An acidic side chain lying beside a hydrophobic one poses a problem for any binder, since covering the nonpolar surface risks cutting the charge off from water. The site considered here, on immunity protein 10 of a polymorphic toxin system from Gallaecimonas pentaromativorans, presented this mixture across several β-strands. All structures and binding effects below were computed, and none was measured.

Target sequence: MVGIKDFKIEKKADAGRVRVECSYTSEMLGQKIKHQITVSEVMFNKGFSLIGDMLDKHTGAFDFIEDGVEFLVDYGGPDYQPVVNILVVKGEEVASLAIPEDECRAFLATLNL

Starting nanobody (VHH) sequence: QVQLQESGGGLVQAGGSLRLSCAASERTSRIRSVGWFRQAPGREREFLAQIYWIGGIAYYAESVKDRTTISRDNAKNTVYLEMNNLNADDTGIYFCAARLRPEDDGVVGEYYWGQGTQVTVSS

Here is the predicted structure of the unmutated complex.
Amino acid sequence: MVGIKDFKIEKKADAGRVRVECSYTSEMLGQKIKHQITVSEVMFNKGFSLIGDMLDKHTGAFDFIEDGVEFLVDYGGPDYQPVVNILVVKGEEVASLAIPEDECRAFLATLNL
Amino acid sequence: QVQLQESGGGLVQAGGSLRLSCAASERTSRIRSVGWFRQAPGREREFLAQIYWIGGIAYYAESVKDRTTISRDNAKNTVYLEMNNLNADDTGIYFCAARLRPEDDGVVGEYYWGQGTQVTVSS
């Protein structure tokens, strides 16, 4: 069984933009994994407001592009996948970040959106 | 718009495997992701797996991830579902469903559903 431990998500200011940092320990890989996404404050607020809606409905998806970076955001699945998934596309590079629902709700609770 | 056609269902022996195909119509559609779901009689549709068209990143329902694989063949506009170690609880109608990328930034629309293919697991 592959597990994730010590999940952490933070919002930080980054030169007039917003950086979202995520980290966790992968039990399968035996190592700490870190991800970050930098967007405008406007896009951060709009994106996490829509994520809040997705969590309330246990469904949904939205896409946006900012500065040549595509973001595809999904609630994991209608009946099971309690995650918010963010796919980040930069040209041919593709990365995926899955945020556990409970962690995402806790993060949203720290925000005044 | 996209139209989806499932195939590969039928009668399967307990302990065996299923291999389903979902062919998508290719005209101008902007496929974002394709998922597989199933529905047993008297139950709601259950998510099984999803694959993004870009990058081929896959997600699985926890209950089936240890015996399920979703994959795609972009040349054929086809998504595949393989599930091993079947039992009677896997009997049901299996649906593929697609979402399209929105024309502009924004909320992704509802699923386009295939018609479904019956899978029956005998003991």

Residues were numbered sequentially along each chain, without an antibody numbering scheme. All mutations were in the binder, and each mutant was built on and compared with the template, the best design up to that point.

The first mutant, V108->P, altered a CDR3 valine that packed on target A61 and F62 and shared a backbone hydrogen bond with A61. The mutation was expected to weaken the complex greatly. The pose shifted, the proline settled against target T59 and G60, and binder R32 and P102 lost their packing on target D63. Proline lacks an amide hydrogen and restricts the backbone, which probably disrupted the pairing with the target strand.

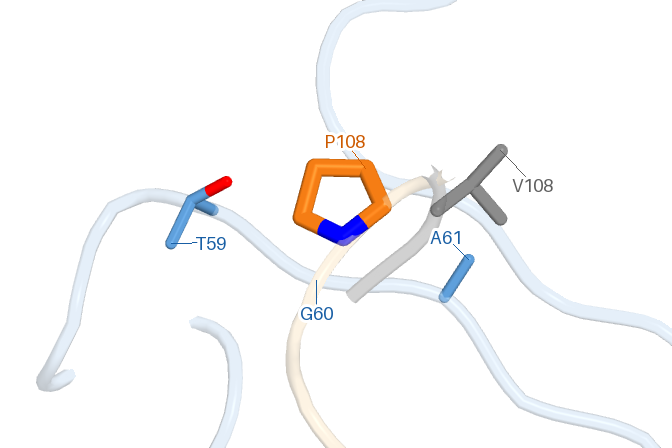
V108->P near target T59, G60 and A61, with the old side chain in gray overlaid on the new pose, the new one in orange and the target in blue. Each close-up shows one of several predicted models, with close polar atoms joined by dashes; some don't hold up in repeat predictions, and the text doesn't count them.

R101->Y replaced a CDR3 arginine that formed a salt bridge with target E70. Introducing it brought a steep decline in predicted binding. The mutant could not be placed reliably on the target, plausibly because a neutral ring could not supply the charge pairing.

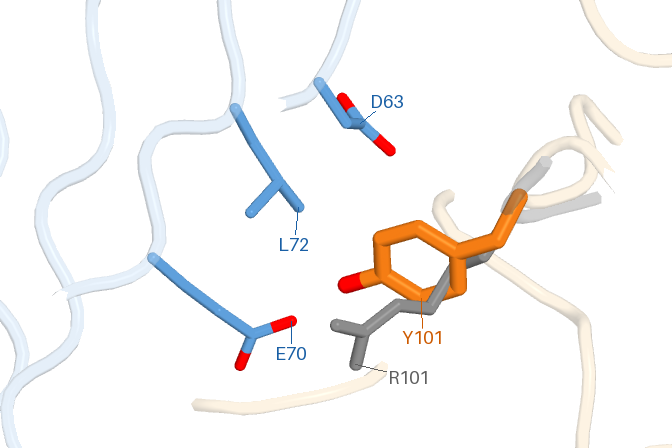
R101->Y overlaid on the earlier pose, with target D63, E70 and L72.

G106->D added a side chain to a CDR3 glycine whose backbone was hydrogen-bonded to that of target D63. The prediction was that binding fell sharply. The aspartate formed a salt bridge with target K46, but the pose moved and the backbone bond disappeared, as did the contacts of binder D105 with target F64 and I65. The new ion pair may have drawn the loop out of register.

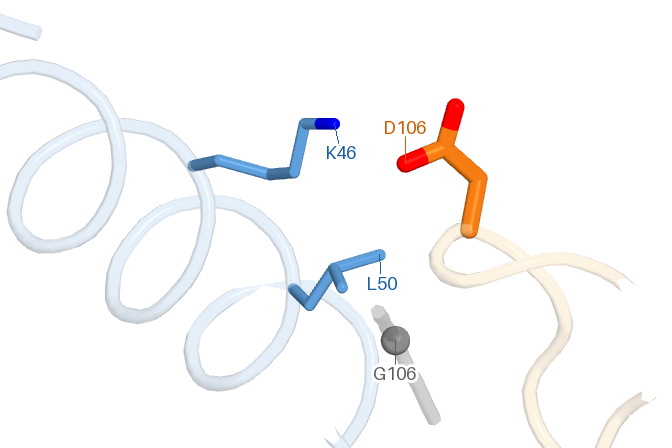
G106->D with target K46 and L50, the old binder overlaid on the new pose.

R32->T shortened a CDR1 arginine that packed on target D63 and L72, formed salt bridges with D63 and D74, and hydrogen-bonded to the backbone of V73. Compared with the template, it produced far looser predicted binding. No dependable pose emerged. Threonine was probably too short to cover this surface with either polar or hydrophobic contacts.

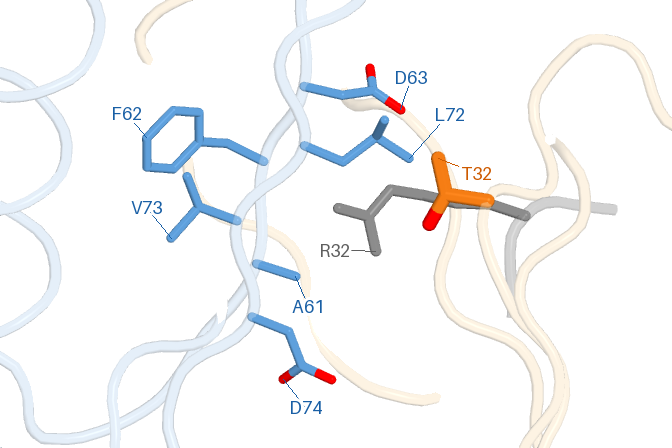
R32->T with target D63, L72, V73 and D74.

D105->P changed a CDR3 aspartate that rested on target F64 and hydrogen-bonded to the backbone of I65. The strength of the complex was expected to remain essentially unchanged. The proline packed on both target residues, so nonpolar contact apparently made up for the hydrogen bond. The template was kept.

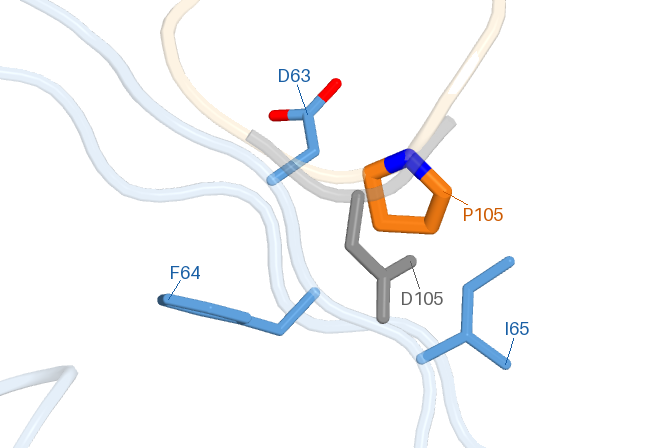
D105->P with target D63, F64 and I65.

R101->I put a branched aliphatic residue in place of the arginine paired with target E70. The result was a large decline in modelled binding. As with tyrosine, the binder found no convincing placement. The shared outcome of an aromatic and an aliphatic replacement suggested that this acidic patch needed a long, positively charged partner.

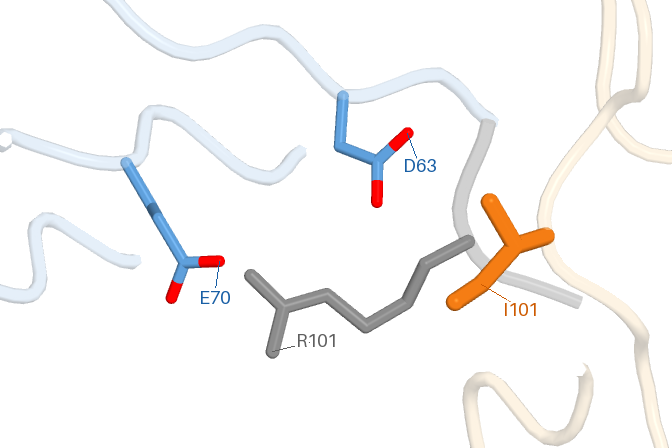
R101->I with target D63 and E70.

I57->N made a polar residue of a CDR2 isoleucine that lay against target L87. Predicted binding was flat. The asparagine still touched L87 and added a hydrogen bond to target S96, while binder E62 came to rest on target V2. The polar gain may have offset poorer hydrophobic burial, and isoleucine was retained.

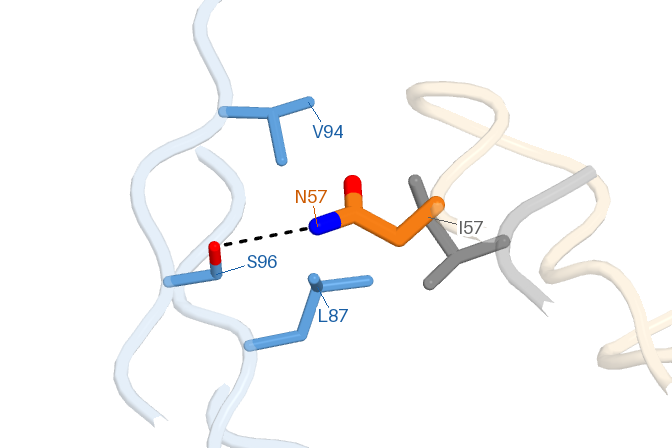
I57->N with target L87, V94 and S96.

G106->L placed a bulky nonpolar residue at the glycine that paired with the backbone of target D63. It gave predicted binding about equivalent to that of the template. The leucine kept the backbone bond and packed on target K46 and L50, although binder D105 lost its hold on target F64 and I65. A side chain therefore seemed tolerable here when the backbone pairing survived, but the mutation was not adopted.

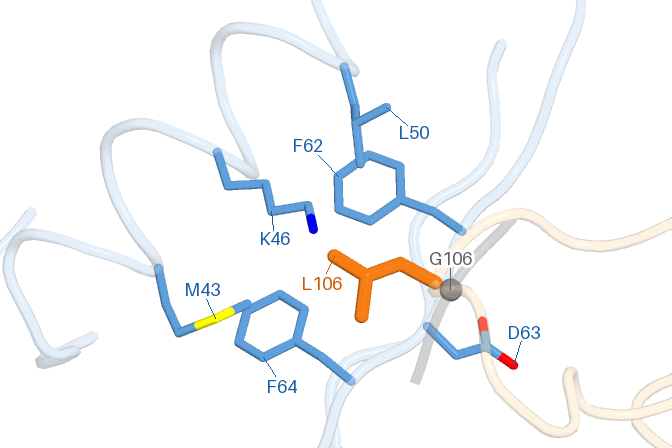
G106->L with target K46, L50, D63 and F64.

R32->N substituted a small amide for the arginine spanning target D63, L72 and D74. This was expected to weaken the complex severely. The pose was again too uncertain to assign contacts. Like threonine, asparagine presumably gave up the salt bridges while offering little nonpolar surface in return.

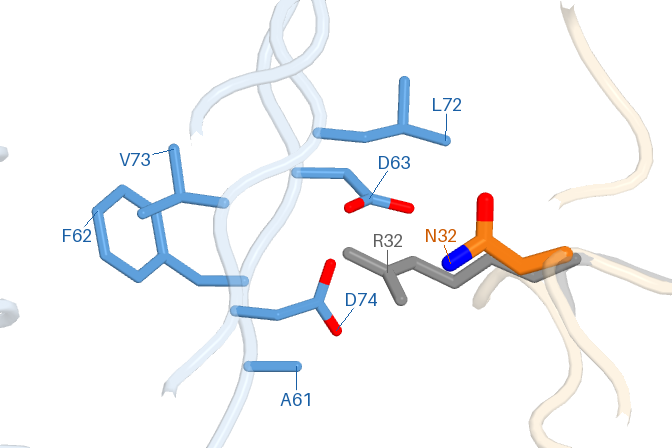
R32->N overlaid on the earlier pose, with target D63, L72, V73 and D74.

Y52->W enlarged a CDR2 aromatic residue that packed on target L72, D74 and L87 and hydrogen-bonded to D74. Its introduction improved predicted binding. The tryptophan gave up the hydrogen bond but kept the packing and extended it to target N85, and binder I57 gained contact with target S96. Broader coverage of the strands probably outweighed the loss of the hydroxyl. This mutant became the template.

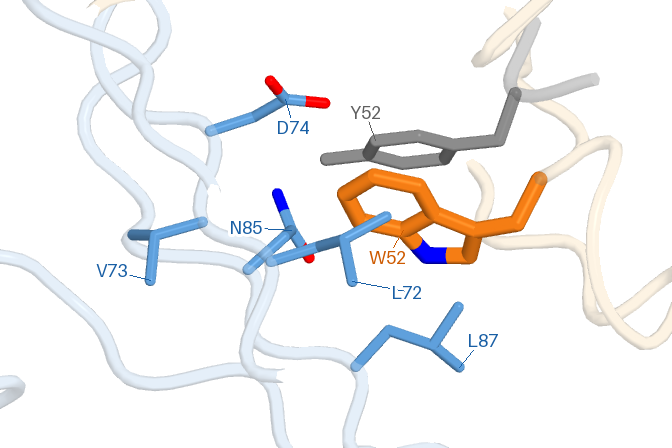
Y52->W with target L72, D74, N85 and L87.

Y59->Q removed a CDR2 ring that, in the new template, packed on target N85 and hydrogen-bonded to D74. Predicted binding went down. The glutamine hydrogen-bonded to N85, and binder F47 met target P78, but binder I57 left target V94. A flexible amide was likely a poor substitute for a flat ring that supplied both packing and a polar tip.

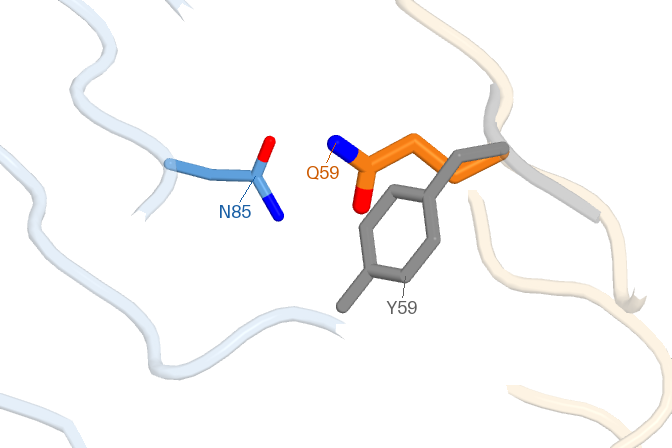
Y59->Q with target N85, the old binder overlaid on the new pose.

R99->H changed a CDR3 arginine that only grazed target A61 and D74. Relative to the template, the mutant showed much looser predicted binding. Yet the histidine packed on target G60, A61 and D74 and hydrogen-bonded to D74, while binder I57 lost target V94 and S96. These contacts did not explain so large a drop, although removing a positive charge near D74 may have contributed.

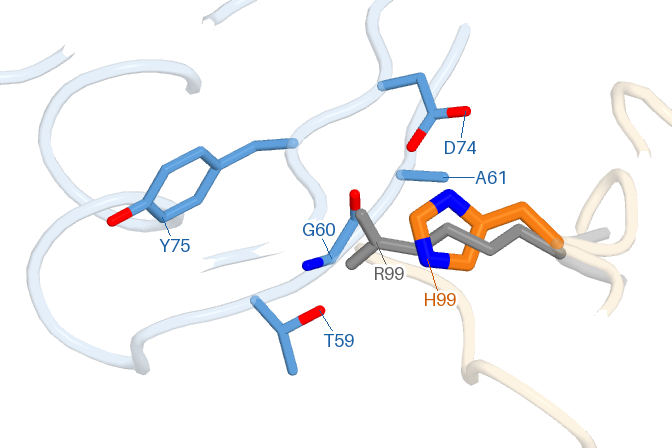
R99->H with target G60, A61 and D74, the old binder overlaid on the new pose.

W52->V put a small aliphatic residue in place of the tryptophan covering target L72, D74, N85 and L87. The complex was expected to weaken. Valine reached only L87, and binder I57 lost contact with target S96. Hydrophobic character alone was apparently insufficient without the breadth of the ring.

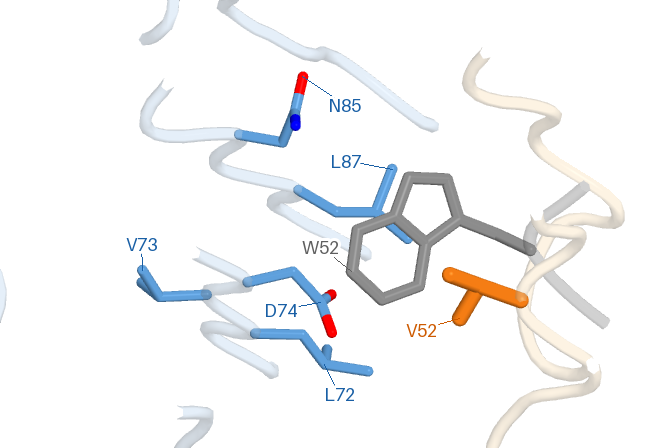
W52->V with target L72, D74, N85 and L87.

Y111->R altered a CDR3 tyrosine that had no persistent contact with the target. With this mutation came an improvement in predicted binding. The arginine hydrogen-bonded to target Q81, although binder I57 slipped off target L87. The long side chain probably helped by reaching a polar partner, and its charge may have suited the acidic surface. The template now carried Y52->W + Y111->R.

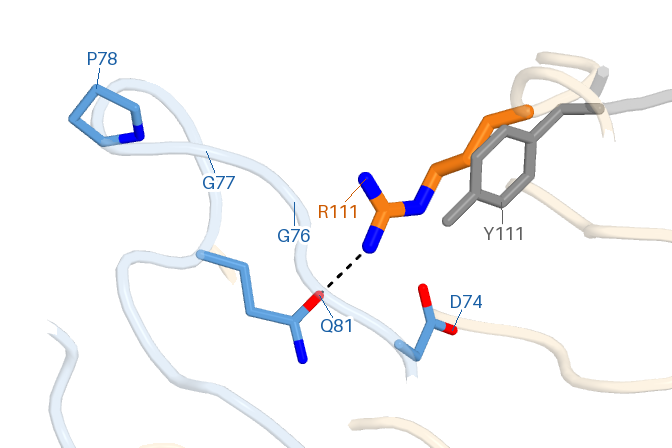
Y111->R with target D74, P78 and Q81.

I57->L exchanged the isoleucine, by then packed on target V94 and S96, for its isomer. The calculation had binding going down. Leucine held V94 but not S96. Since asparagine had been tolerated on an earlier template and had reached S96, fit to this strand may have mattered more than hydrophobicity.

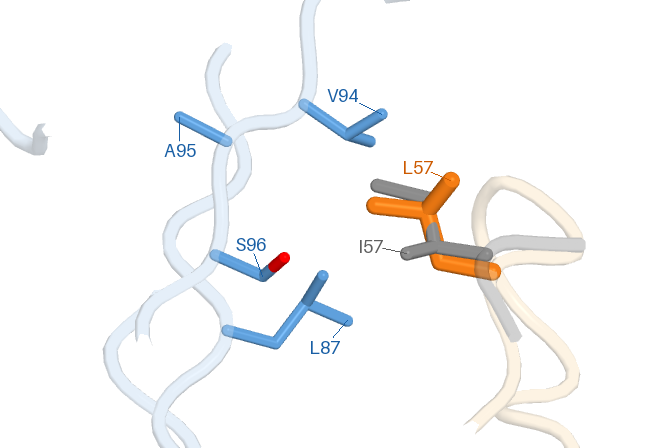
I57->L with target L87, V94 and S96.

R32->S truncated the CDR1 arginine, which still formed salt bridges with target D63 and D74 and bonded to the V73 backbone. Against the template, it produced far looser predicted binding. No trustworthy pose was obtained, consistent with the inference that short polar residues left this surface uncovered.

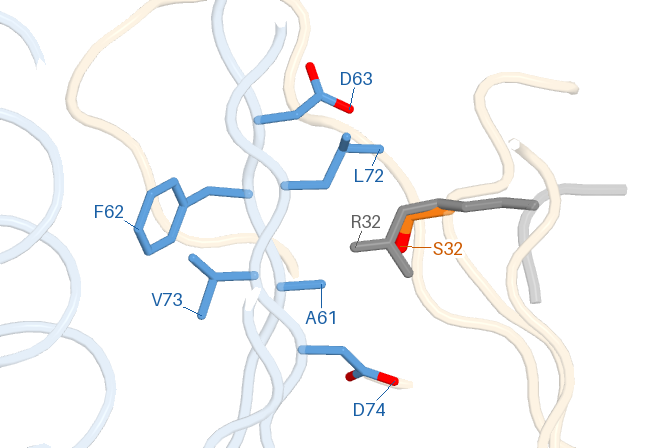
R32->S with target D63, L72, V73 and D74.

R32->L replaced the same arginine, the partner of target D63, V73 and D74, with an aliphatic residue. The mutation was expected to strengthen the complex. The leucine packed on target L72, and binder R101 gained a salt bridge with target D63. Binder R99 and P102 gained packing on target G60 and A61, respectively, while binder V108 left A61 and F62. A charge at position 32 thus appeared dispensable if the replacement supplied hydrophobic contact and other arginines served the acids. The mutation was carried forward.

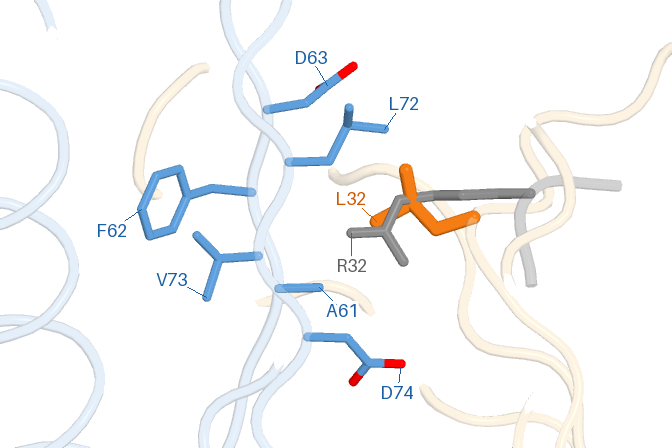
R32->L with target D63, L72, V73 and D74.

W52->Y restored the original tyrosine where the tryptophan now lay across target L72, V73, D74, N85, I86 and L87. The reversion brought a decline in predicted binding. Tyrosine regained its hydrogen bond to D74 but packed only on D74 and L87. Nearby, binder Q50 switched its hydrogen bond from target Q81 to D74, and binder S33 lost its own to D74. The wider ring again seemed more valuable than the hydroxyl.

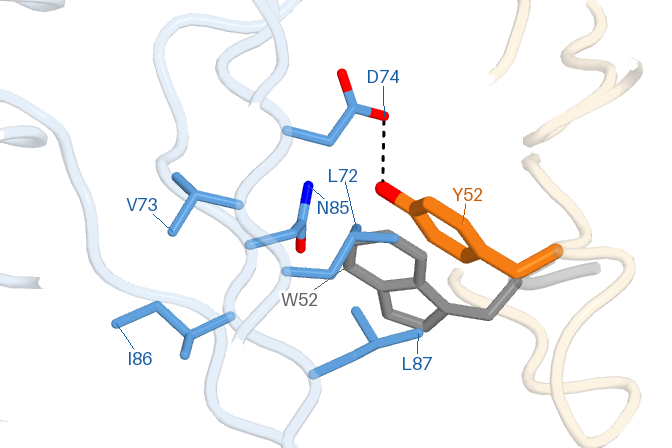
W52->Y with target L72, D74, N85 and L87.

The best design overall was R32->L + Y52->W + Y111->R. It had a confidently modelled interface and was predicted to bind far better than the starting nanobody.

Final sequence: QVQLQESGGGLVQAGGSLRLSCAASERTSRILSVGWFRQAPGREREFLAQIWWIGGIAYYAESVKDRTTISRDNAKNTVYLEMNNLNADDTGIYFCAARLRPEDDGVVGERYWGQGTQVTVSS

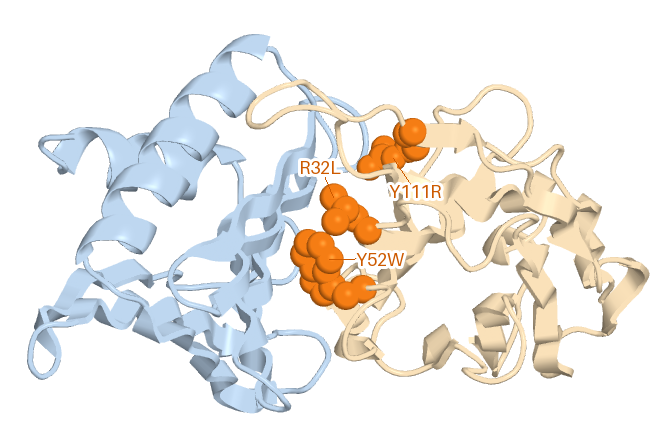
The final complex, with the target in pale blue, the binder in pale orange and the side chains changed from the start as orange spheres.

The predictions favored a binder that covered the target's strands broadly while still pairing with their acids. Tryptophan at binder position 52 spanned the surface from target L72 to L87, with leucine at 32 against L72 and with isoleucine at 57 and tyrosine at 59 on the neighboring strands. Arginine was preferred at binder positions 99 and 101, which in the final model formed salt bridges with target D74 and with target D63 and E70, respectively. Arginine was also favored over tyrosine at 111, although its bond to target Q81 was not among the final contacts. Binder framework residues F37, R45 and W113 packed on target Y80, but their contribution was not tested.

The predictions disfavored short polar residues at binder position 32, smaller side chains at 52, leucine at 57, glutamine at 59, and replacement of the arginines at 99 and 101 by the residues tried. In CDR3, they tolerated proline at 105 and leucine at 106, but counted heavily against aspartate at 106 and proline at 108, both of which broke backbone pairing with the target and shifted the pose.